# Side-chain changes in a minibinder against a halobacterial NUDIX hydrolase

The target is a NUDIX hydrolase from Halobacteria.

Target sequence: MSEIQVTVLGIVRRGDEYLVQHLTDPSAETFYRPIGGGVQFNEPSDKTLEREFDEELGISIRAGPVVGTIENRFTWNDELAHEIVIFREASFVDDALYERSTFDGIDAGGTIEYEATWETIEDLVAGPKPLYPQGLPRLLRIGDGEGHGHLDSPTQKSARGLPL

Starting minibinder sequence: MSEGEKERYRGIELVKRMLVRAREFVAGVQLNDEALDVFDEANAVLHKIMSDKEASEEVVRLAREAHEELMRLWKELLRKAEEKAAQ

Predicted structure:
Amino acid sequence: MSEIQVTVLGIVRRGDEYLVQHLTDPSAETFYRPIGGGVQFNEPSDKTLEREFDEELGISIRAGPVVGTIENRFTWNDELAHEIVIFREASFVDDALYERSTFDGIDAGGTIEYEATWETIEDLVAGPKPLYPQGLPRLLRIGDGEGHGHLDSPTQKSARGLPL
Amino acid sequence: MSEGEKERYRGIELVKRMLVRAREFVAGVQLNDEALDVFDEANAVLHKIMSDKEASEEVVRLAREAHEELMRLWKELLRKAEEKAAQ
């Protein structure tokens, strides 16, 4: 509850689409989030990401470079949560999976079933469902090309999207 | 009203300012990092209000109205940017 968690989320691309899970928070609001989970002590985040995809979806991925980070502070089940989110590129080992339109998974906690789908950035920004963590659309747009995003400064997160 | 409700109304006022900025991005056809940050933050503020079980019907209504305008502006910016790229 007073610990800061480190989370890794995978950016899996299919053309102009990104793989996101559909989750429902305690207020019954649905939202999008990339797939991943908590980094364990002494576990490199690329291995964490590979482990989470295997555990949640039964799918093998190859974790790629870090494309950015976001500090995320939020409330879940009436408790404050604080995490540093590392985003890594990720690709399916089995290329046939890119043809699949939906994926079924179970959250790493083992109790929340979810569906994941391919969504464009156009559908992820200012849409009927929020995309979390906040600030992710910028990282996705910056990474359009190869070099991809670099870590954004905490001031971007602190400014809540408005550079003043 | 409660302190929570005052904060929700302050959120609405903040979004109104973000909508002014969003309209500027649309008018200038500026699909860039600053635009993404404004649309993303406004969207998050509004969703937080709309999903808050403690929020009054009035403030939720204001948030939904602002959110519909935000979505309209976003789609318009995308449409204009596509037209410009095709020119």

Nothing here was measured in a lab: the structures are computed, and each effect is judged from the predicted interface.

## The contact helices and the patch around target A126

The first step is V45I, in the binder's second helix, and predicted binding is essentially unchanged. Neither valine nor isoleucine keeps a consistent contact with the target, so the extra carbon seems to have nothing to work against. The starting design remains the baseline, the best design so far and the one that receives the next change.

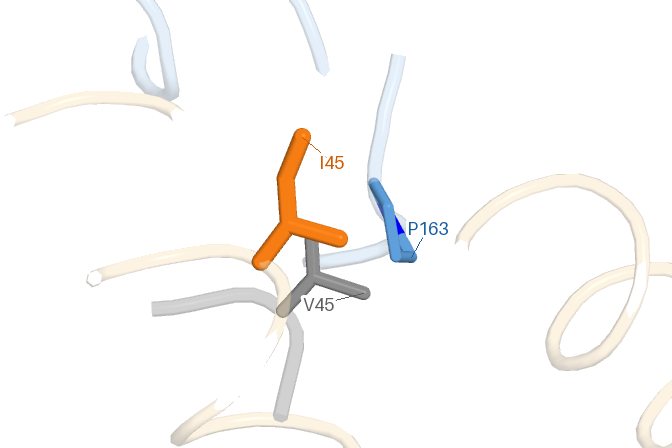
V45I, with the old side chain in gray, the new one in orange and target P163 in blue. Dashes in these pictures mark polar contacts in a single prediction; only those that persist from model to model count as bonds in the text.

W74H, in the third helix, makes a far poorer predicted binder. The tryptophan lies against target E122, V125 and A126 and hydrogen-bonds to the backbone of E122 and V125. With histidine, the binder can no longer be placed reliably on the target. Histidine is aromatic too, but it is smaller and much more polar, and probably cannot cover this largely nonpolar face of the target helix.

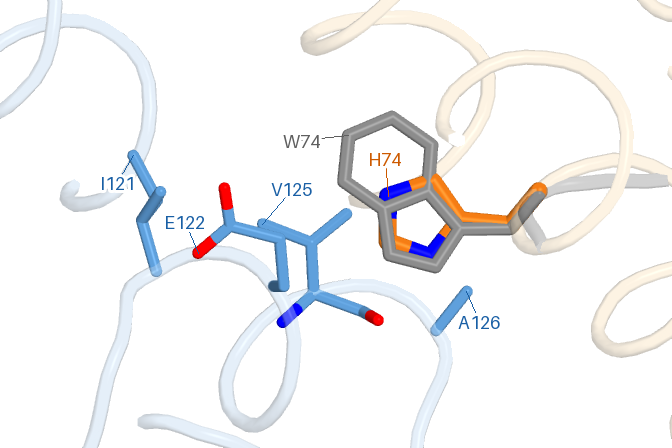
W74H laid onto the earlier design's pose, with target I121, E122, V125 and A126.

Back in the second helix, V38I comes out about level in the prediction. The position has no lasting contact with the target before or after, and exchanging one branched hydrophobic residue for another appears to matter little.

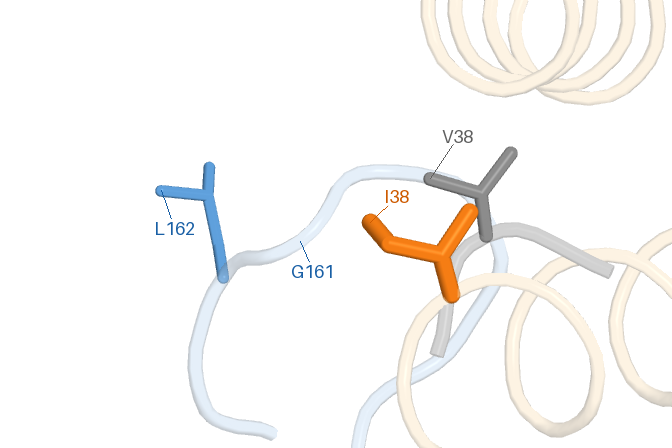
V38I, shown with target G161 and L162.

With L70R, predicted binding is sharply reduced. The leucine, in the third helix, rests on target A126, whereas the arginine variant finds no dependable docking position. An alanine methyl group is a natural partner for leucine and offers nothing to a charge, so the likely trouble is a long, charged side chain in a close nonpolar contact. Leucine stays.

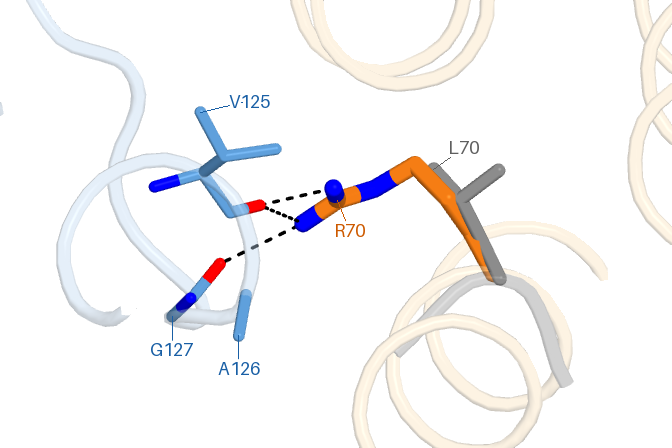
L70R beside target V125, A126 and G127.

The next step, D37Q, leaves predicted binding much as it was. The aspartate, in the second helix, forms a salt bridge with target R138; the neutral glutamine only grazes that arginine, and the binder shifts on the target. Either the salt bridge contributes little in this design or the new placement makes up for it. The baseline keeps aspartate.

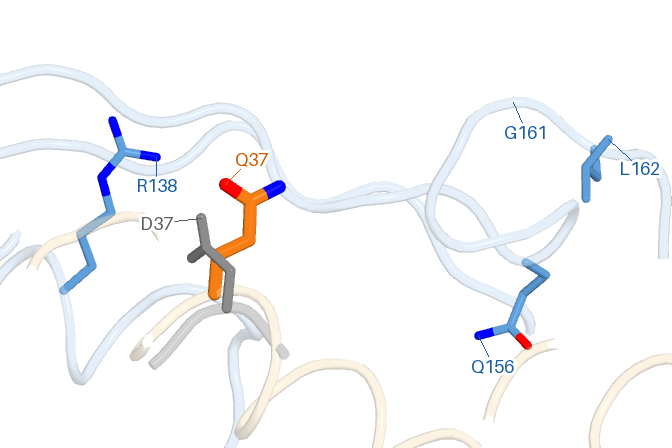
D37Q with target R138, Q156, G161 and L162.

M18G, in the first helix, also makes no real difference to the prediction. Neither residue engages the target in any steady way. Glycine generally destabilizes helices, so a level result at the interface should not be read as evidence that the fold is indifferent, and the change is not carried forward.

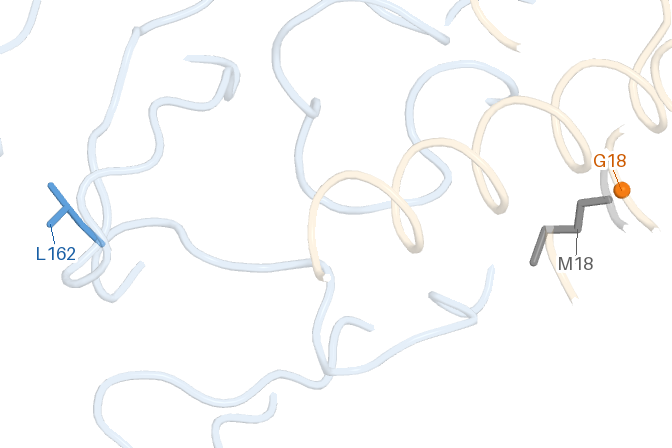
M18G, shown with target L162.

## The third helix against target residues 121 to 127

M71R comes out far ahead in the prediction and becomes the baseline. The methionine simply leans on target G127. Arginine forms a salt bridge with target D123 and a hydrogen bond to the backbone of A126. The end of a helix, with exposed carbonyls and an acidic side chain nearby, is a good setting for a positively charged hydrogen-bond donor.

The binder also shifts, and its loop residue L31 now meets target I142 and G143 and makes a backbone-to-backbone hydrogen bond with D144. The gain may therefore come from both the arginine's own contacts and the wider footprint. Set beside L70R, this shows how differently the same residue can fare at neighboring positions, which point about 100 degrees apart around a helix.

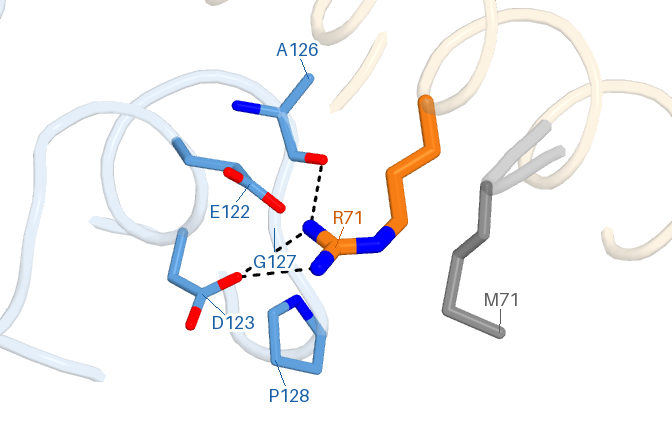
M71R among target E122, D123, A126, G127 and P128.

On this baseline, W74F improves predicted binding and is kept. In the shifted pose, the tryptophan hydrogen-bonds to the backbone of target I121 and E122 while covering E122, V125 and A126. Phenylalanine gives up the hydrogen bonds, but covers the same residues and adds I121. This suggests that the fit of a nonpolar ring matters more here than the indole NH.

There are adjustments elsewhere as well. Binder D33 gains a hydrogen bond to target H148, and binder N43 and R71 settle against target V125 and E122, respectively. Binder S51 loses its hydrogen bond to target E29, and binder L78 loses touch with target I121.

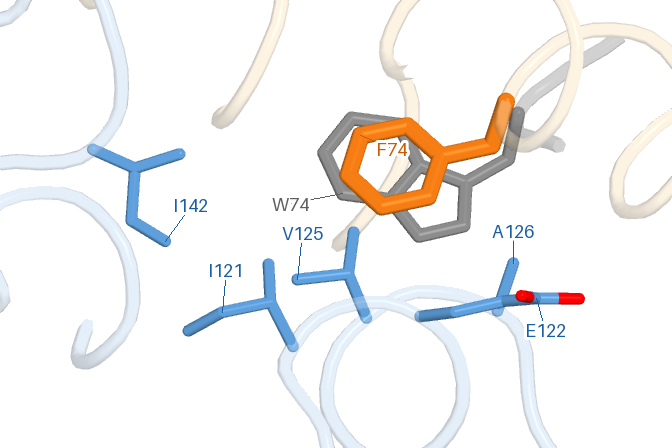
W74F with target I121, E122, V125, A126 and I142.

F74Q, at the same position, falls far behind in the prediction. Where the ring spanned target I121, E122, V125 and A126, glutamine yields no trustworthy model of the complex. As with histidine, a polar side chain seems a poor match for this surface, and phenylalanine stays.

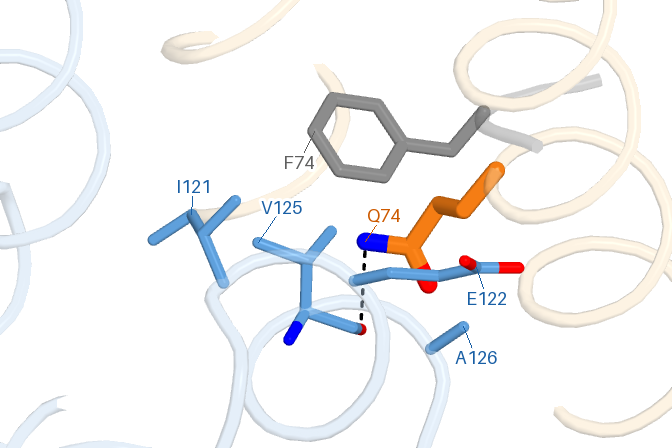
F74Q, shown with target I121, E122, V125 and A126.

## From target R138 across to E122

D37E reduces predicted binding. Glutamate lies against target R138 and forms a salt bridge with it, just as aspartate does; what disappears is the packing of nearby binder D33 against the same arginine. The longer side chain may disturb the arrangement around R138, though the contacts explain this only weakly. Glutamine, of similar length, was tolerated on the earlier baseline, so length alone is not a sufficient reason.

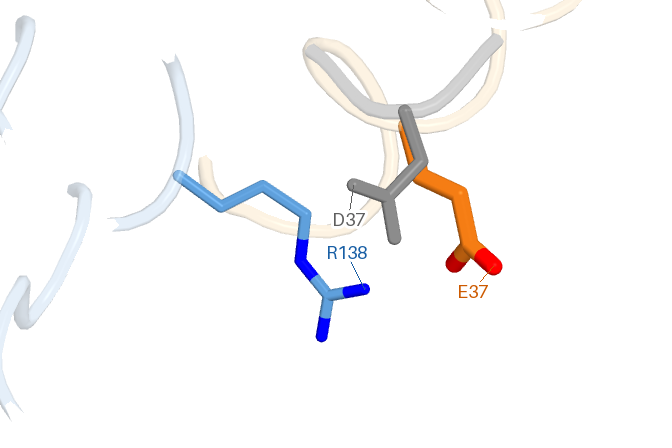
D37E next to target R138.

One turn along the second helix, D40F gives a poorer predicted binder. The aspartate hydrogen-bonds to the backbone of target G135 and sits against P137, while phenylalanine contacts target Y132 and Q134 instead. Binder N43, H47 and H67 gain hydrogen bonds to the target backbone at G127, P128 and A126, respectively. Packing is lost, however, between binder N43 and target V125, binder H47 and target K129, and binder S51 and target E29. The ring may be too bulky to let the rest of the helix lie snugly, and it is not kept.

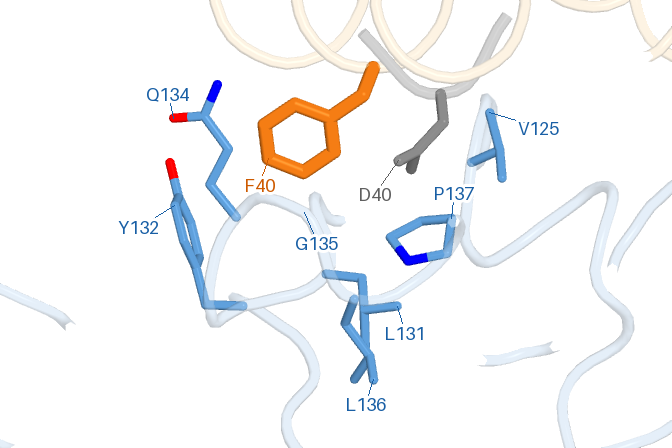
D40F with target Y132, Q134, G135, P137 and neighboring residues.

Predicted binding is about unchanged by K75R, in the third helix. Lysine and arginine each run alongside target E122 and form a salt bridge with it. Either long, positive side chain apparently serves, and the baseline retains lysine.

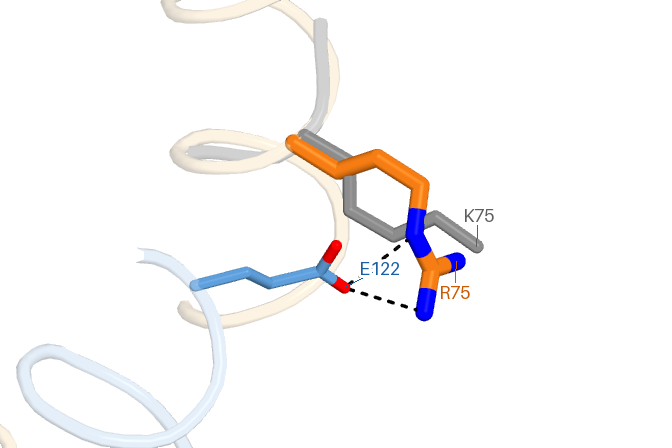
K75R beside target E122.

N43G comes out behind in the prediction. The asparagine, in the second helix, fits against target V125 and A126 and hydrogen-bonds to the V125 backbone; glycine maintains none of this. The effect reaches the third helix, where binder R71 loses its packing and salt bridge with target E122 and binder F74 comes off target A126. New contacts from binder R71 to target G127 and binder L78 to target I121 evidently do not compensate. Asparagine probably helps seat both helices, although glycine's flexibility could also contribute to the loss.

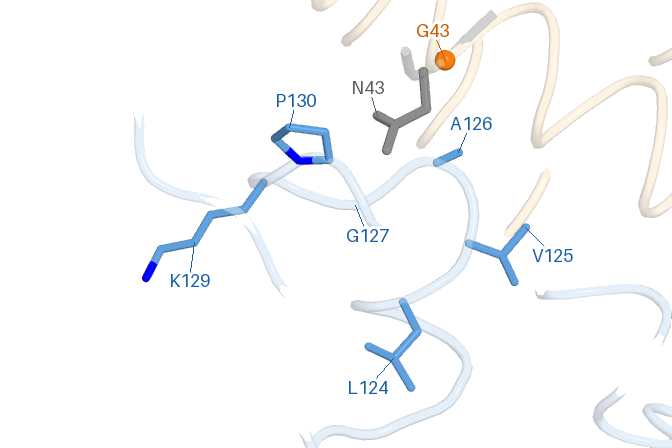
N43G with target V125, A126, G127 and neighboring residues.

With F74M, predicted binding is greatly reduced. Methionine still reaches target E122 and V125, but lacks the ring's contacts with I121 and A126. Binder L78 picks up target I121, while the salt bridge from binder K75 to target E122 and the hydrogen bond from binder D33 to target H148 are lost. Hydrophobic character alone thus seems insufficient. Taken together, the variants at position 74 point to a need for a broad, flat, mostly nonpolar ring, which phenylalanine and tryptophan provide.

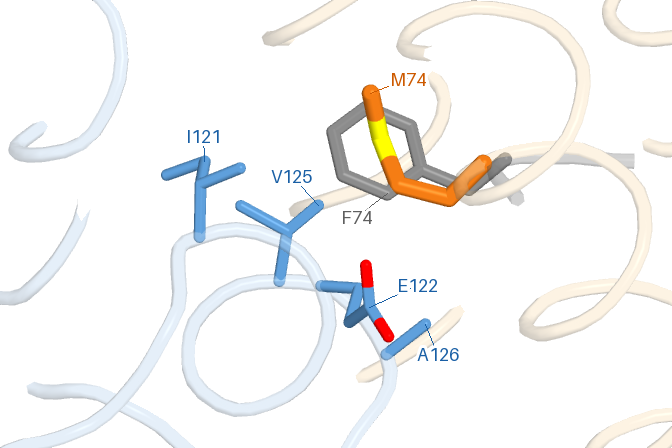
F74M against target I121, E122, V125 and A126.

## The second helix along the target's loops

D40S makes a better predicted binder and is carried forward. Serine gives up the aspartate's hydrogen bond to the target G135 backbone and only brushes V125, Q134 and P137. Meanwhile, binder N43 moves its hydrogen bond from the backbone of target V125 to that of G127, and binder H67 gains one to the backbone of target A126. Binder D33 ends up close to the like charge of target E146, ordinarily an unfavorable pairing.

A plausible reading is that a small, neutral residue fits beside this loop without crowding it or partly burying a charge. The new hydrogen bonds from N43 and H67 are unlikely to be the whole explanation, since they also appear with D40F.

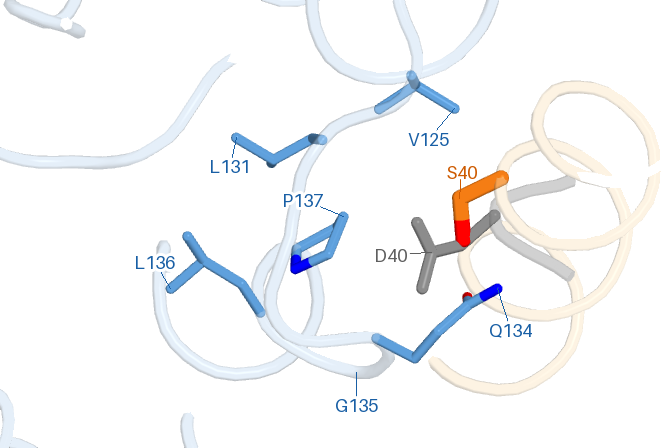
D40S with target V125, Q134, G135, P137 and neighboring residues.

Against the serine-containing baseline, K48H is about even in the prediction. The lysine makes only glancing contact with target S27, E29 and L162. Histidine hydrogen-bonds to target E29 and rests against R160, and binder D33 is no longer close to target E146. These look like gains, yet they bring no clear benefit, perhaps because position 48 lies at the rim of the interface. Lysine is retained.

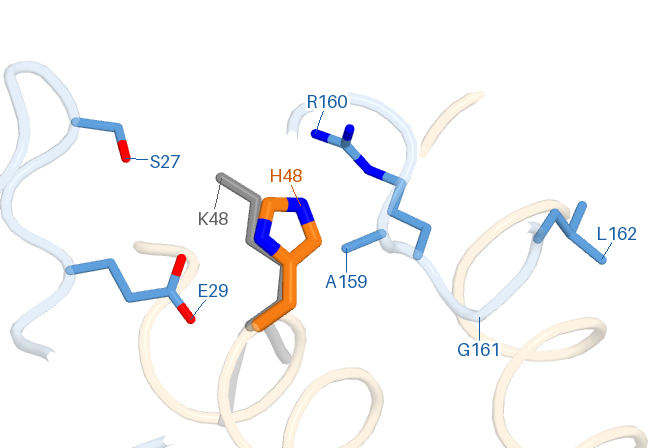
K48H among target S27, E29, R160 and L162.

E41M leaves predicted binding effectively unchanged. Glutamate just skims target Q134, and methionine does little more, lightly meeting Q134 and S158. With so little surface engaged, trading a charge for a hydrophobic side chain seems to count for little, and the baseline stands.

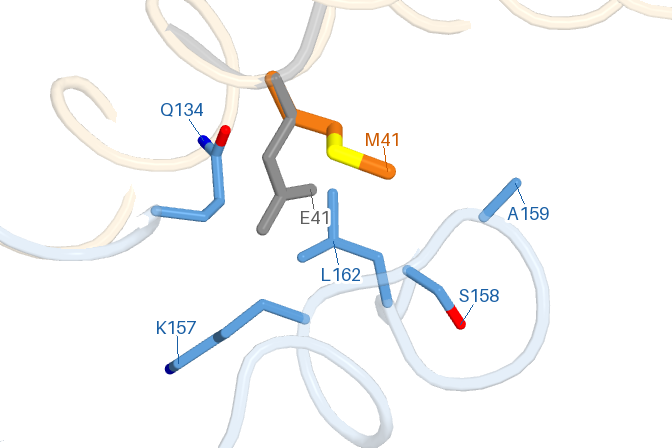
E41M with target Q134, S158 and nearby residues.

K48R comes out neither ahead nor behind in the prediction. Arginine lies along target L162, in place of lysine's faint contacts with target S27, E29 and L162. As with histidine, a firmer contact here brings no evident advantage, so the change is not kept.

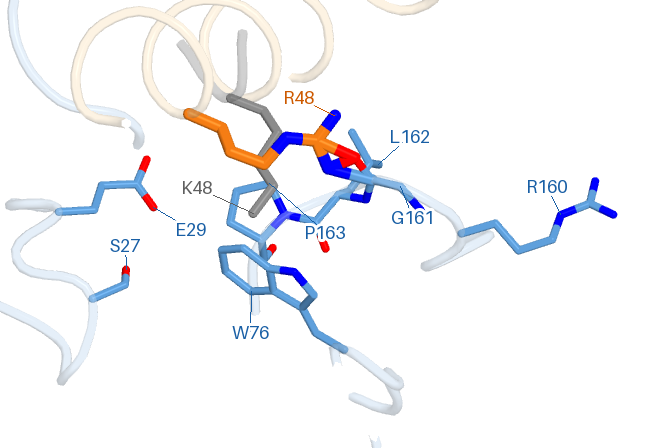
K48R with target S27, E29, L162 and surrounding residues.

## The interface as a whole

The best design of the series carries M71R, W74F and D40S. It is a far better predicted binder than the starting design, and its interface is modelled with confidence.

Final sequence: MSEGEKERYRGIELVKRMLVRAREFVAGVQLNDEALDVFSEANAVLHKIMSDKEASEEVVRLAREAHEELRRLFKELLRKAEEKAAQ

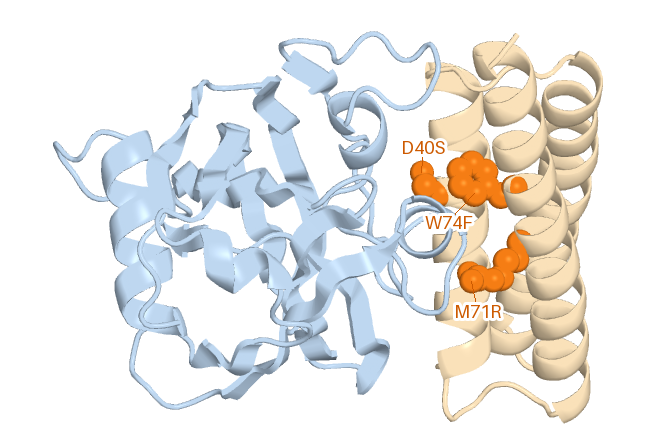
The whole final complex, with the target in pale blue, the binder in pale orange and the side chains changed by D40S, M71R and W74F as orange spheres.

The predictions favor a binder whose second and third helices close around target residues 121 to 127, the end of a helix and the start of a loop. Binder position 74 is best served by a nonpolar aromatic ring over target I121, E122, V125 and A126, with phenylalanine ahead of tryptophan. Leucine suits position 70, which faces target A126 in the starting design. Position 71 favors arginine, which reaches target E122, D123 and the A126 backbone, while lysine or arginine at 75 pairs with E122. On the second helix, the predictions favor asparagine at 43 to engage the target backbone, and a small, neutral serine at 40.

Around this center, binder L31 and L36 meet target I142, binder D33 and D37 meet target R138, and binder H47 and H67 hydrogen-bond to the target G127 backbone. Of these, only D37 is varied, so the preferences of the others remain open.

The changes to avoid, according to the predictions, are histidine, glutamine or methionine at 74, arginine at 70, a bulky ring at 40, glycine at 43 and glutamate at 37. The substitutions tried at binder positions 18, 38, 41, 45 and 48, which start with little or no target contact, leave predicted binding about where it was.